# Reading an antibody interface with a viral DUF7349 protein

The target is a viral DUF7349 domain-containing protein, possibly a single domain of it.

Target sequence: MLEHSYLKNTLVATAYGDITFDEKGQTDELTVEQQKELGSLPGFKFVEPKAEPKKEVKKAPPKAKATAKKEE

Starting antibody Fv, with heavy and light chains each numbered sequentially: VH: QVQLVESGGGVVQPGRSLRLSCAASGFKLRLFDMHWVRQAPGKGLEWVAVIDNNGIDKYYTDSVKGRFTISRDNSKNTLYLQMNTLRAEDTAVYYCARAKYVVLPYGYLKLDVWGKGTTVTVSS VL: DIQMTQSPSSLSASVGDRVTITCRASQSIGDDLNWYQQKPGKAPKLLIYAASYLQSGVPSRFSGSGSGTDFTLTISSLQPEDFATYYCQQTDEYPWTFGGGTKVEIK

Predicted complex (target, then binder):
Amino acid sequence: MLEHSYLKNTLVATAYGDITFDEKGQTDELTVEQQKELGSLPGFKFVEPKAEPKKEVKKAPPKAKATAKKEE
Amino acid sequence: QVQLVESGGGVVQPGRSLRLSCAASGFKLRLFDMHWVRQAPGKGLEWVAVIDNNGIDKYYTDSVKGRFTISRDNSKNTLYLQMNTLRAEDTAVYYCARAKYVVLPYGYLKLDVWGKGTTVTVSS
Amino acid sequence: DIQMTQSPSSLSASVGDRVTITCRASQSIGDDLNWYQQKPGKAPKLLIYAASYLQSGVPSRFSGSGSGTDFTLTISSLQPEDFATYYCQQTDEYPWTFGGGTKVEIK
């Protein structure tokens, strides 16, 4: 499962195609390998199935472009 | 097919109000931030406002702050712009546009779908 | 606010010409720069995003380059359908801002 720290209820274009994060900022789209690769990017996290969202120490996020989408 | 259609434009006197609507089809509005962009006759594009996908965060260009309110009803797949205290300088074609988020791997935003526009004319 | 200065404001060119349009930001915006094409009476159409990435369905004769403050849109061989007005747009911070536009006309 792939999680994003602030992209919730959002369609996101990735190198592997468009994915949709749910209200928890989670998606099960793409292969596990693709999820793990994206999980290394700022704001993204690969999580084992059934894991609740957890606070992670993240690198500096992408520079803010909209208040809700890029900083949190 | 992905489409945005604006409506609610017209001719009004200064100081009056109009409400613009933007109906989305072929995609779920709730998955995107939405923008209004306007273009005065014979002029360039001017960004007006944004509302986030949840309807919580809103931003406006300075010339419309306090007069315009952007809103959305995700259950109706519709974006709105309430325009109060209209002035002659608000005369323009008003476009709604969809913002799409792209990871490369840094996050970028693009206005990838635009409506046809609706014309607002504010004159005595 | 970030001002976007676009040049030239207009140009005349022939089919087959190489066309270059520039856009300068009043402060660094990284790669947060989009390009749009607009024909009279029509909505803008996205061409380039993130300074250099081609939008799906846009012909490969269009390309974008630059970062920071100086950006370029290039049309490698102008076609009849490319006579339009072109706008750059920064997306680094709100309010988002457009350049003043460059009108490309038939010589």

All structures and outcomes here come from computational prediction, and real binding may differ.

## Around heavy CDR-H2 and the rim of the site

Problem: Heavy Asn54 grazes target Asn9, and heavy Asp57 has no stable contact. What do N54Q and D57T do?

Solution: The mutant ranks about level with the start. The pose shifts, but Gln54 still only grazes Asn9, and Thr57 just reaches target Lys63. Such light touches probably contribute little.

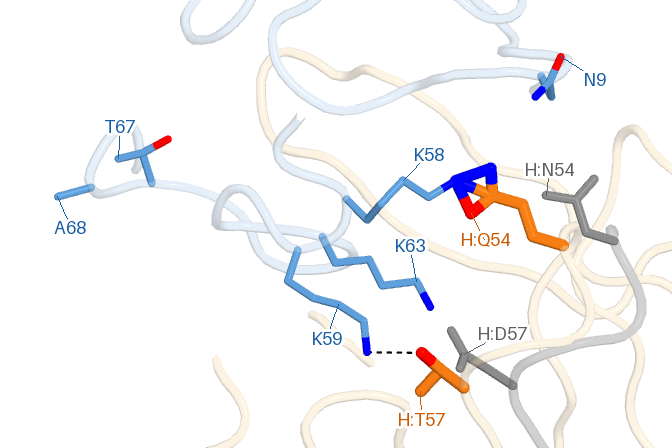
Heavy N54Q and D57T near target Asn9 and Lys63, with old side chains gray, new ones orange and target residues blue. Only one of the repeated predictions is pictured each time, with dashes for its possible hydrogen bonds; only those that persist from model to model count as bonds in the text.

Problem: Neither heavy Leu109 nor light Thr91 holds the target. How do heavy L109V and light T91L fare?

Solution: Predicted binding is essentially unchanged. Neither replacement finds a partner, so the start remains the best design so far.

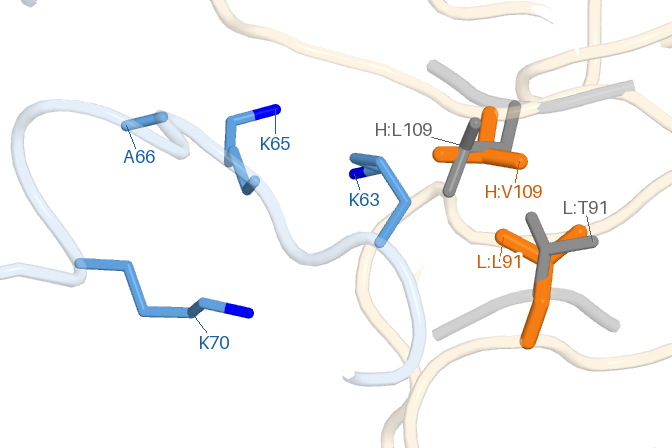
Heavy L109V and light T91L, with target Lys63, Lys65 and Ala66.

Problem: Heavy Asn53 hydrogen-bonds to target Thr10 and the backbone of Lys8 and Asn9, while light Tyr94 has no lasting contact. What follows from heavy N53W with light Y94W?

Solution: The mutant ranks far worse. Trp53 lies against Lys8 and Asn9 without those bonds, light Trp94 finds no partner, and heavy Leu31 stops packing on target Leu11. A bulky ring probably cannot replace a small, well-placed amide.

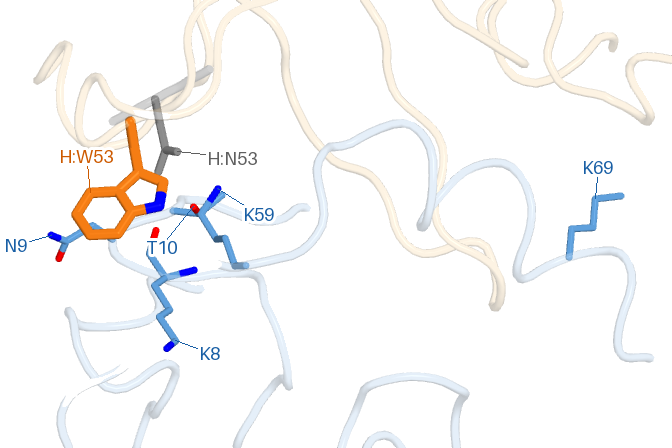
Heavy N53W beside target Lys8, Asn9 and Thr10.

Problem: Heavy N53D gives that hydrogen-bonding position an acid of similar shape, and L109F enlarges the noncontacting heavy Leu109. What is the effect?

Solution: The pair is predicted to weaken binding. Asp53 only brushes target residues 8 to 10, although Phe109 reaches target Lys65 and Ala66. Aspartate lacks the amide's hydrogen-bond donor, which may explain the lost bonds.

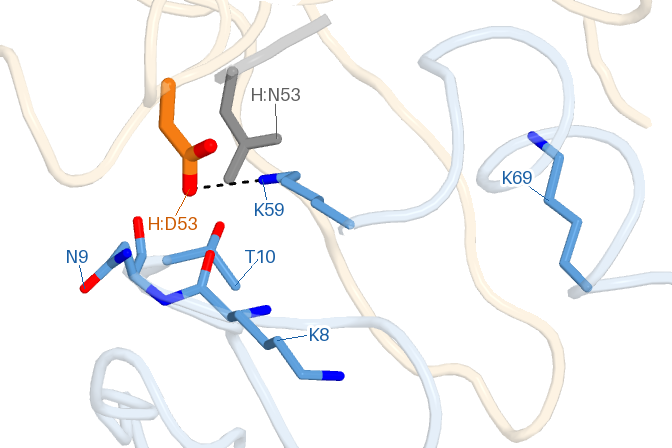
Heavy N53D with target Lys8, Asn9 and Thr10.

## CDR-H3 and CDR-H1 along the target's strand

Problem: Heavy Pro105 rests on target Leu41, and light Asp31 has no steady partner. How does heavy P105R with light D31L compare with the start?

Solution: It ranks better and becomes the best design so far. Arg105 only skims Leu41 and Pro42, and light Leu31 makes no stable contact. In the shifted pose, however, heavy Val103 packs on target Val12 and heavy Tyr106 on Pro42. Removing proline may let the loop settle differently, though neither change is tested alone.

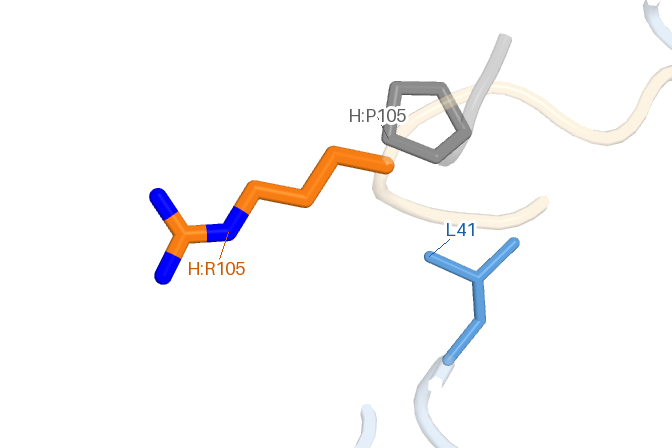
Heavy P105R next to target Leu41.

Problem: Heavy Val103 packs on target Val12, Thr14 and Phe44 and shares a backbone hydrogen bond with Ala13. Heavy Leu109 lacks a partner. What happens with V103K and L109Y?

Solution: Predicted binding is much weaker, and no reliable pose emerges. A charge against this largely nonpolar patch could be costly, but Tyr109 may share the blame.

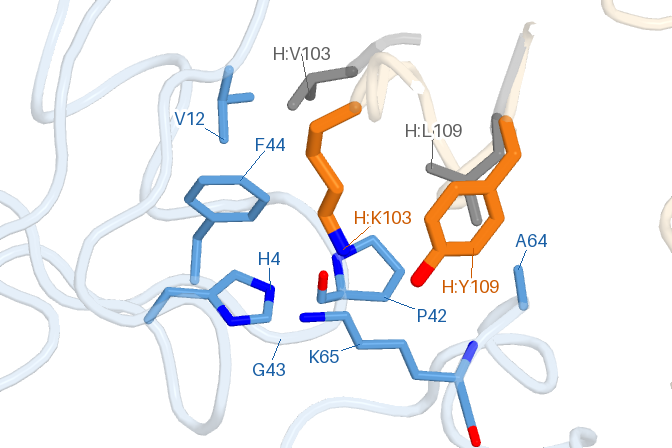
Heavy V103K and L109Y laid onto the earlier design's pose, with target Val12, Phe44 and Lys65.

Problem: Heavy Arg30 grazes target Asn9. Heavy Leu31 packs on target Leu11 and Thr20, and its backbone bonds to Leu11. What do R30G and L31I do?

Solution: They are predicted to diminish binding. Gly30 still grazes Asn9. Ile31 keeps the backbone bond and packs on Asn9, Thr10 and Leu11 but misses Thr20, while heavy Asn53 loses its bond to Thr10. Isoleucine's shape may fit less well, or glycine may loosen the loop.

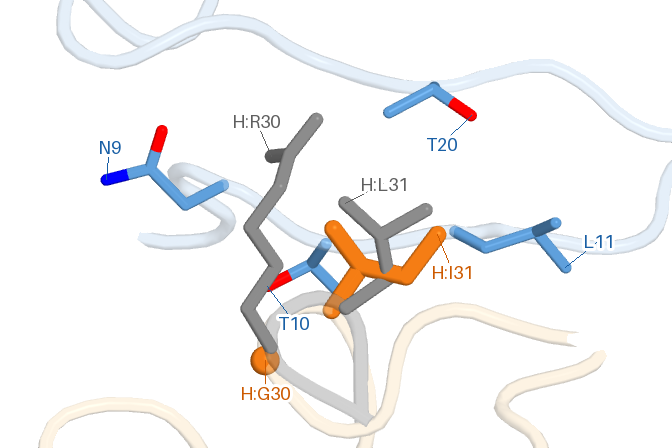
Heavy R30G and L31I with target Asn9, Thr10, Leu11 and Thr20.

Problem: Heavy Tyr106 lies on target Pro42, and light Asp92 has a backbone hydrogen bond with target Thr67. What comes of heavy Y106A and light D92W?

Solution: The mutant ranks about the same and is not kept. Both contacts disappear, which suggests that neither is essential.

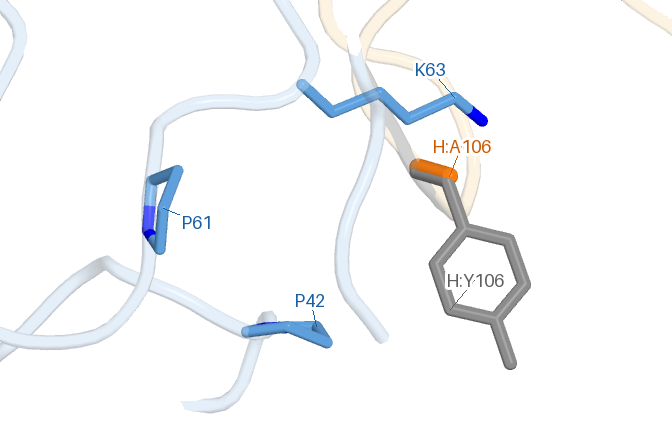
Heavy Y106A with target Pro42, Pro61 and Lys63.

Problem: Heavy Arg105 skims target Leu41 and Pro42, while heavy Leu109 has no stable contact. How do R105L and L109Y fare?

Solution: The mutant ranks worse. Leu105 just reaches Leu41, and Tyr109 just reaches target Leu7. These contacts do not explain the decline, although an aromatic residue at 109 also appears in two earlier losing mutants.

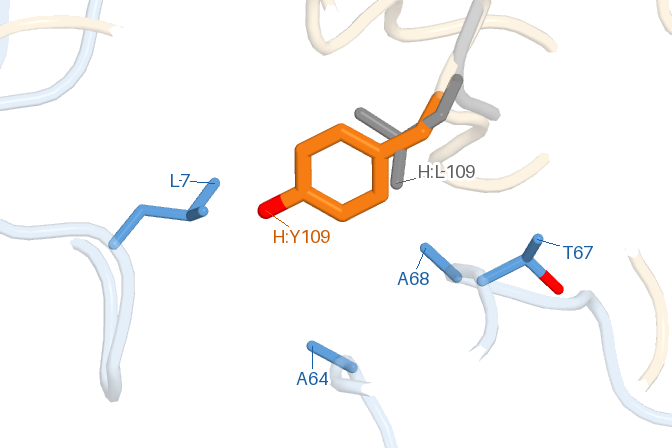
Heavy L109Y with target Leu7, Ala64 and Thr67.

Problem: Heavy Leu31 sits on target Leu11 and Thr20, and heavy Asn54 brushes Asn9. What is the effect of L31M with N54D?

Solution: Predicted binding is weaker. Met31 keeps the backbone bond to Leu11, but its packing moves to Asn9 and Thr10, and Asp54 still only brushes Asn9. Like isoleucine, methionine misses Thr20, hinting that shape matters here as well as hydrophobicity.

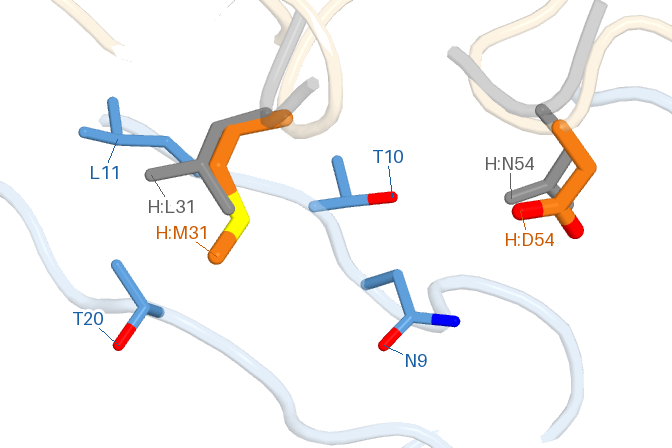
Heavy L31M and N54D beside target Asn9, Thr10, Leu11 and Thr20.

Problem: Heavy Tyr101 covers target Leu7 and Val12 and bonds backbone to backbone with Ala13. Light Tyr94 has no steady partner. What follows from heavy Y101V and light Y94M?

Solution: These changes are predicted to weaken binding. Val101 retains Val12 and the backbone bond but loses Leu7, and heavy Asn53 releases Thr10. Light Met94 gains target Ala66. Valine is probably too short to span the surface that the ring covers.

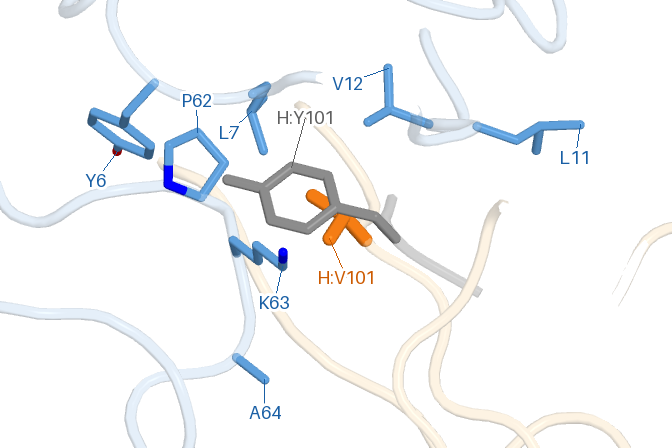
Heavy Y101V with target Tyr6, Leu7 and Val12.

## The heavy loops, the Phe44 patch and the target's tail

Problem: Heavy Asp52 and Asp57 make no lasting target contact. What do D52S and D57G do?

Solution: The ranking hardly moves, and the mutant is set aside. Ser52 and heavy Val50 pack on target Pro61, Gly57 grazes that stretch, and light Asp32 forms a salt bridge with target Lys69. This lysine-rich tail may be too mobile to reward new contacts.

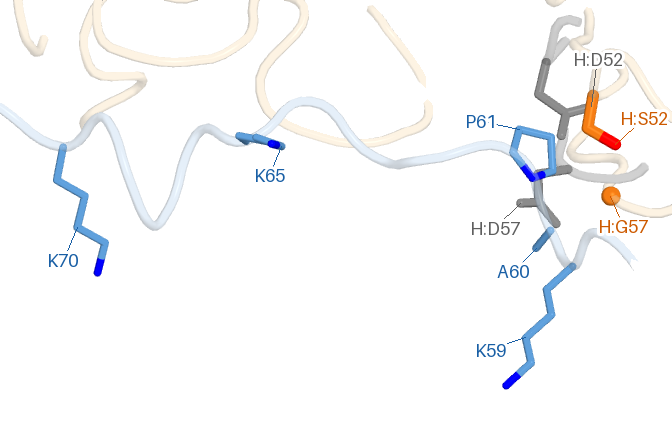
Heavy D52S and D57G near target Lys59, Ala60 and Pro61.

Problem: Heavy Val103 packs on target Val12, Thr14 and Phe44 and bonds to the Ala13 backbone, while heavy Tyr108 has no stable contact. How do V103Q and Y108F fare?

Solution: They are predicted to boost binding, and the mutant becomes the best design so far. Gln103 keeps the backbone bond and packs on target Leu41 and Phe44. Phe108 has no partner, and heavy Tyr106 leaves Pro42. Glutamine may offer extra reach without lysine's charge, though Phe108 could help indirectly.

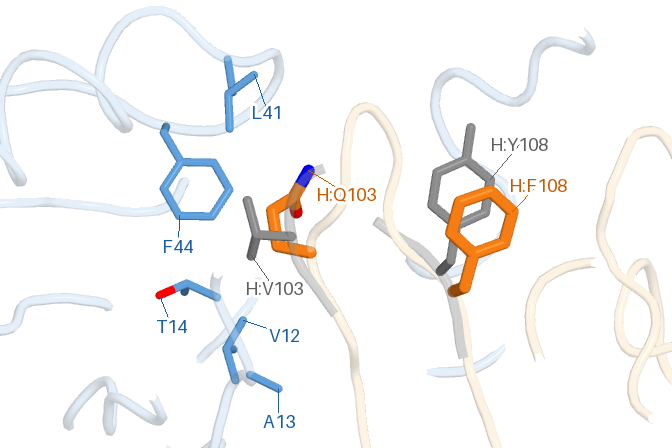
Heavy V103Q and Y108F with target Val12, Ala13, Leu41 and Phe44.

Problem: Heavy Asn53 bonds to target Lys8, Asn9 and Thr10, and heavy Tyr106 now lacks a partner. What happens with N53I and Y106I?

Solution: The mutant ranks worse. Ile53 merely packs on Asn9, and Ile106 makes no steady contact. As with tryptophan and aspartate, losing the amide's hydrogen bonds is the likely cost.

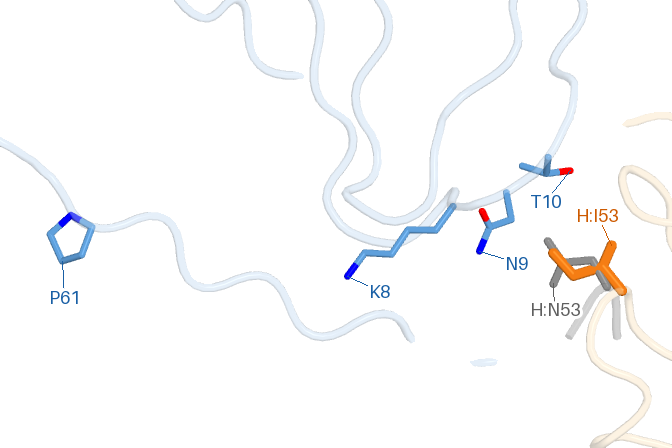
Heavy N53I beside target Lys8, Asn9 and Thr10.

Problem: Neither heavy Leu29 nor heavy Asp57 engages the target. What comes of L29F and D57E?

Solution: Predicted binding stays about the same, so neither change is carried forward. Phe29 finds no partner, and Glu57 only skims target Pro61 and Pro62. Position 57 again appears tolerant.

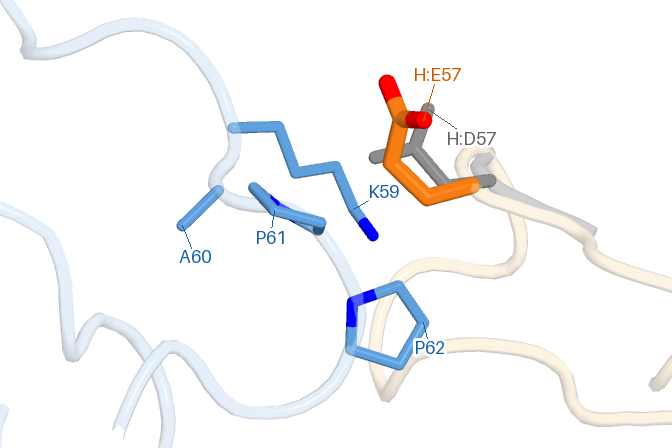
Heavy D57E near target Pro61 and Pro62.

Problem: Heavy Leu31 packs on target Asn9, Leu11 and Thr20 and bonds to the Leu11 backbone. Heavy Lys100 forms a salt bridge with target Asp18. What do L31N and K100Y do?

Solution: They are predicted to diminish binding sharply, leaving no trustworthy pose. Asparagine offers less nonpolar surface, and tyrosine cannot form the salt bridge. Either loss, or both, could be responsible.

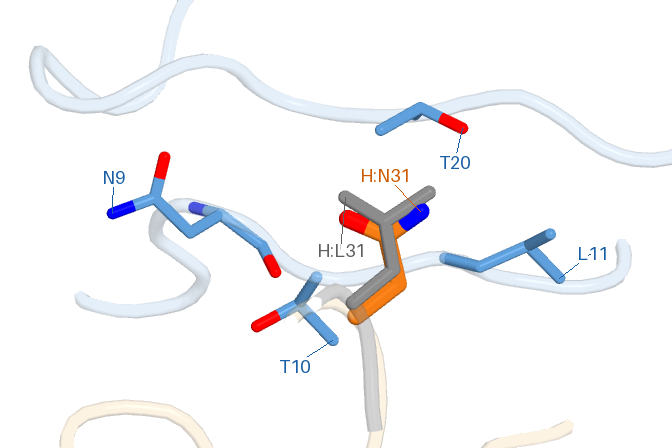
Heavy L31N with target Asn9, Thr10, Leu11 and Thr20.

Problem: Heavy Ile56 has no stable contact, and heavy Gln103 lies on target Leu41 and Phe44 with its backbone bonded to Ala13. How does I56D with Q103V compare?

Solution: It ranks worse. Val103 keeps Phe44 and the backbone bond but trades Leu41 for Val12, and Asp56 finds no partner. Heavy Tyr101 regains a hydrogen bond to target Tyr6. The result fits a preference for glutamine at 103, although Asp56 may also contribute.

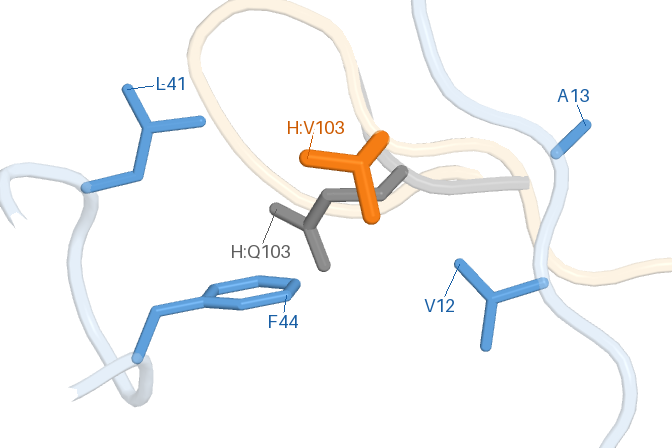
Heavy Q103V among target Val12, Ala13, Leu41 and Phe44.

Problem: Neither heavy Asp52 nor light Gln55 has a lasting target contact. What is the effect of heavy D52K with light Q55E?

Solution: The pair is predicted to strengthen binding and is kept. The pose shifts, but neither new residue holds the target, so direct contacts do not explain the gain.

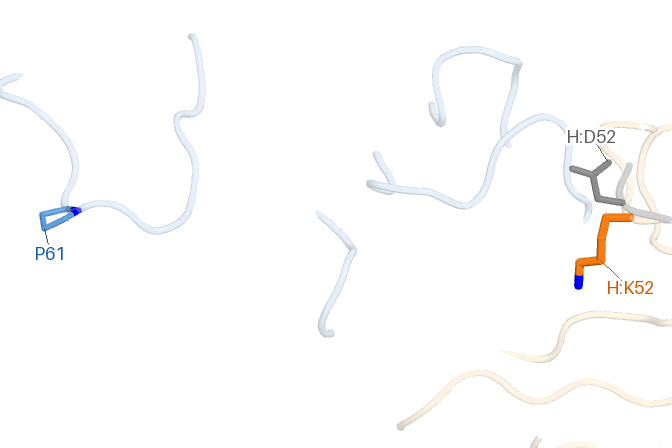
Heavy D52K with target Pro61.

## What this target wants

That last mutant is the best overall. It carries heavy D52K, V103Q, P105R and Y108F with light D31L and Q55E, ranks far better than the start, and has a confidently predicted interface.

Final sequence: VH: QVQLVESGGGVVQPGRSLRLSCAASGFKLRLFDMHWVRQAPGKGLEWVAVIKNNGIDKYYTDSVKGRFTISRDNSKNTLYLQMNTLRAEDTAVYYCARAKYVQLRYGFLKLDVWGKGTTVTVSS VL: DIQMTQSPSSLSASVGDRVTITCRASQSIGLDLNWYQQKPGKAPKLLIYAASYLESGVPSRFSGSGSGTDFTLTISSLQPEDFATYYCQQTDEYPWTFGGGTKVEIK

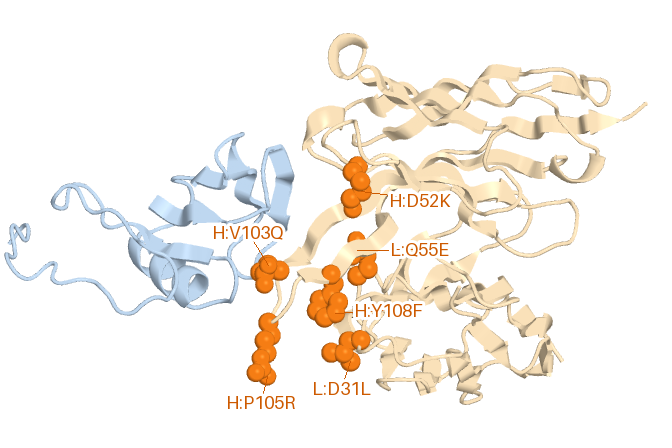
The final complex, with the target pale blue, the binder pale orange and side chains that differ from the start as orange spheres.

The predictions favor a heavy-chain grip on the target's strand from Asn9 to Ala13, with backbone hydrogen bonds from heavy 31 to Leu11 and from heavy 101 and 103 to Ala13. Around these, they favor leucine at heavy 31 against Leu11 and Thr20, the amide of heavy Asn53 for Lys8 through Thr10, a large ring at heavy 101 over Leu7 and Val12, and uncharged glutamine at heavy 103 against Leu41 and Phe44. The best design also retains heavy Phe32 on Leu11, heavy Val102 on Ala13 and the positive heavy Lys100 opposite Asp18.

Because every mutant pairs two changes, these preferences are inferences. The predictions argue against replacing heavy Leu31 or Asn53, shrinking Tyr101, or placing lysine at 103 or an aromatic residue at 109. They show little reward for pursuing the target's lysine-rich tail.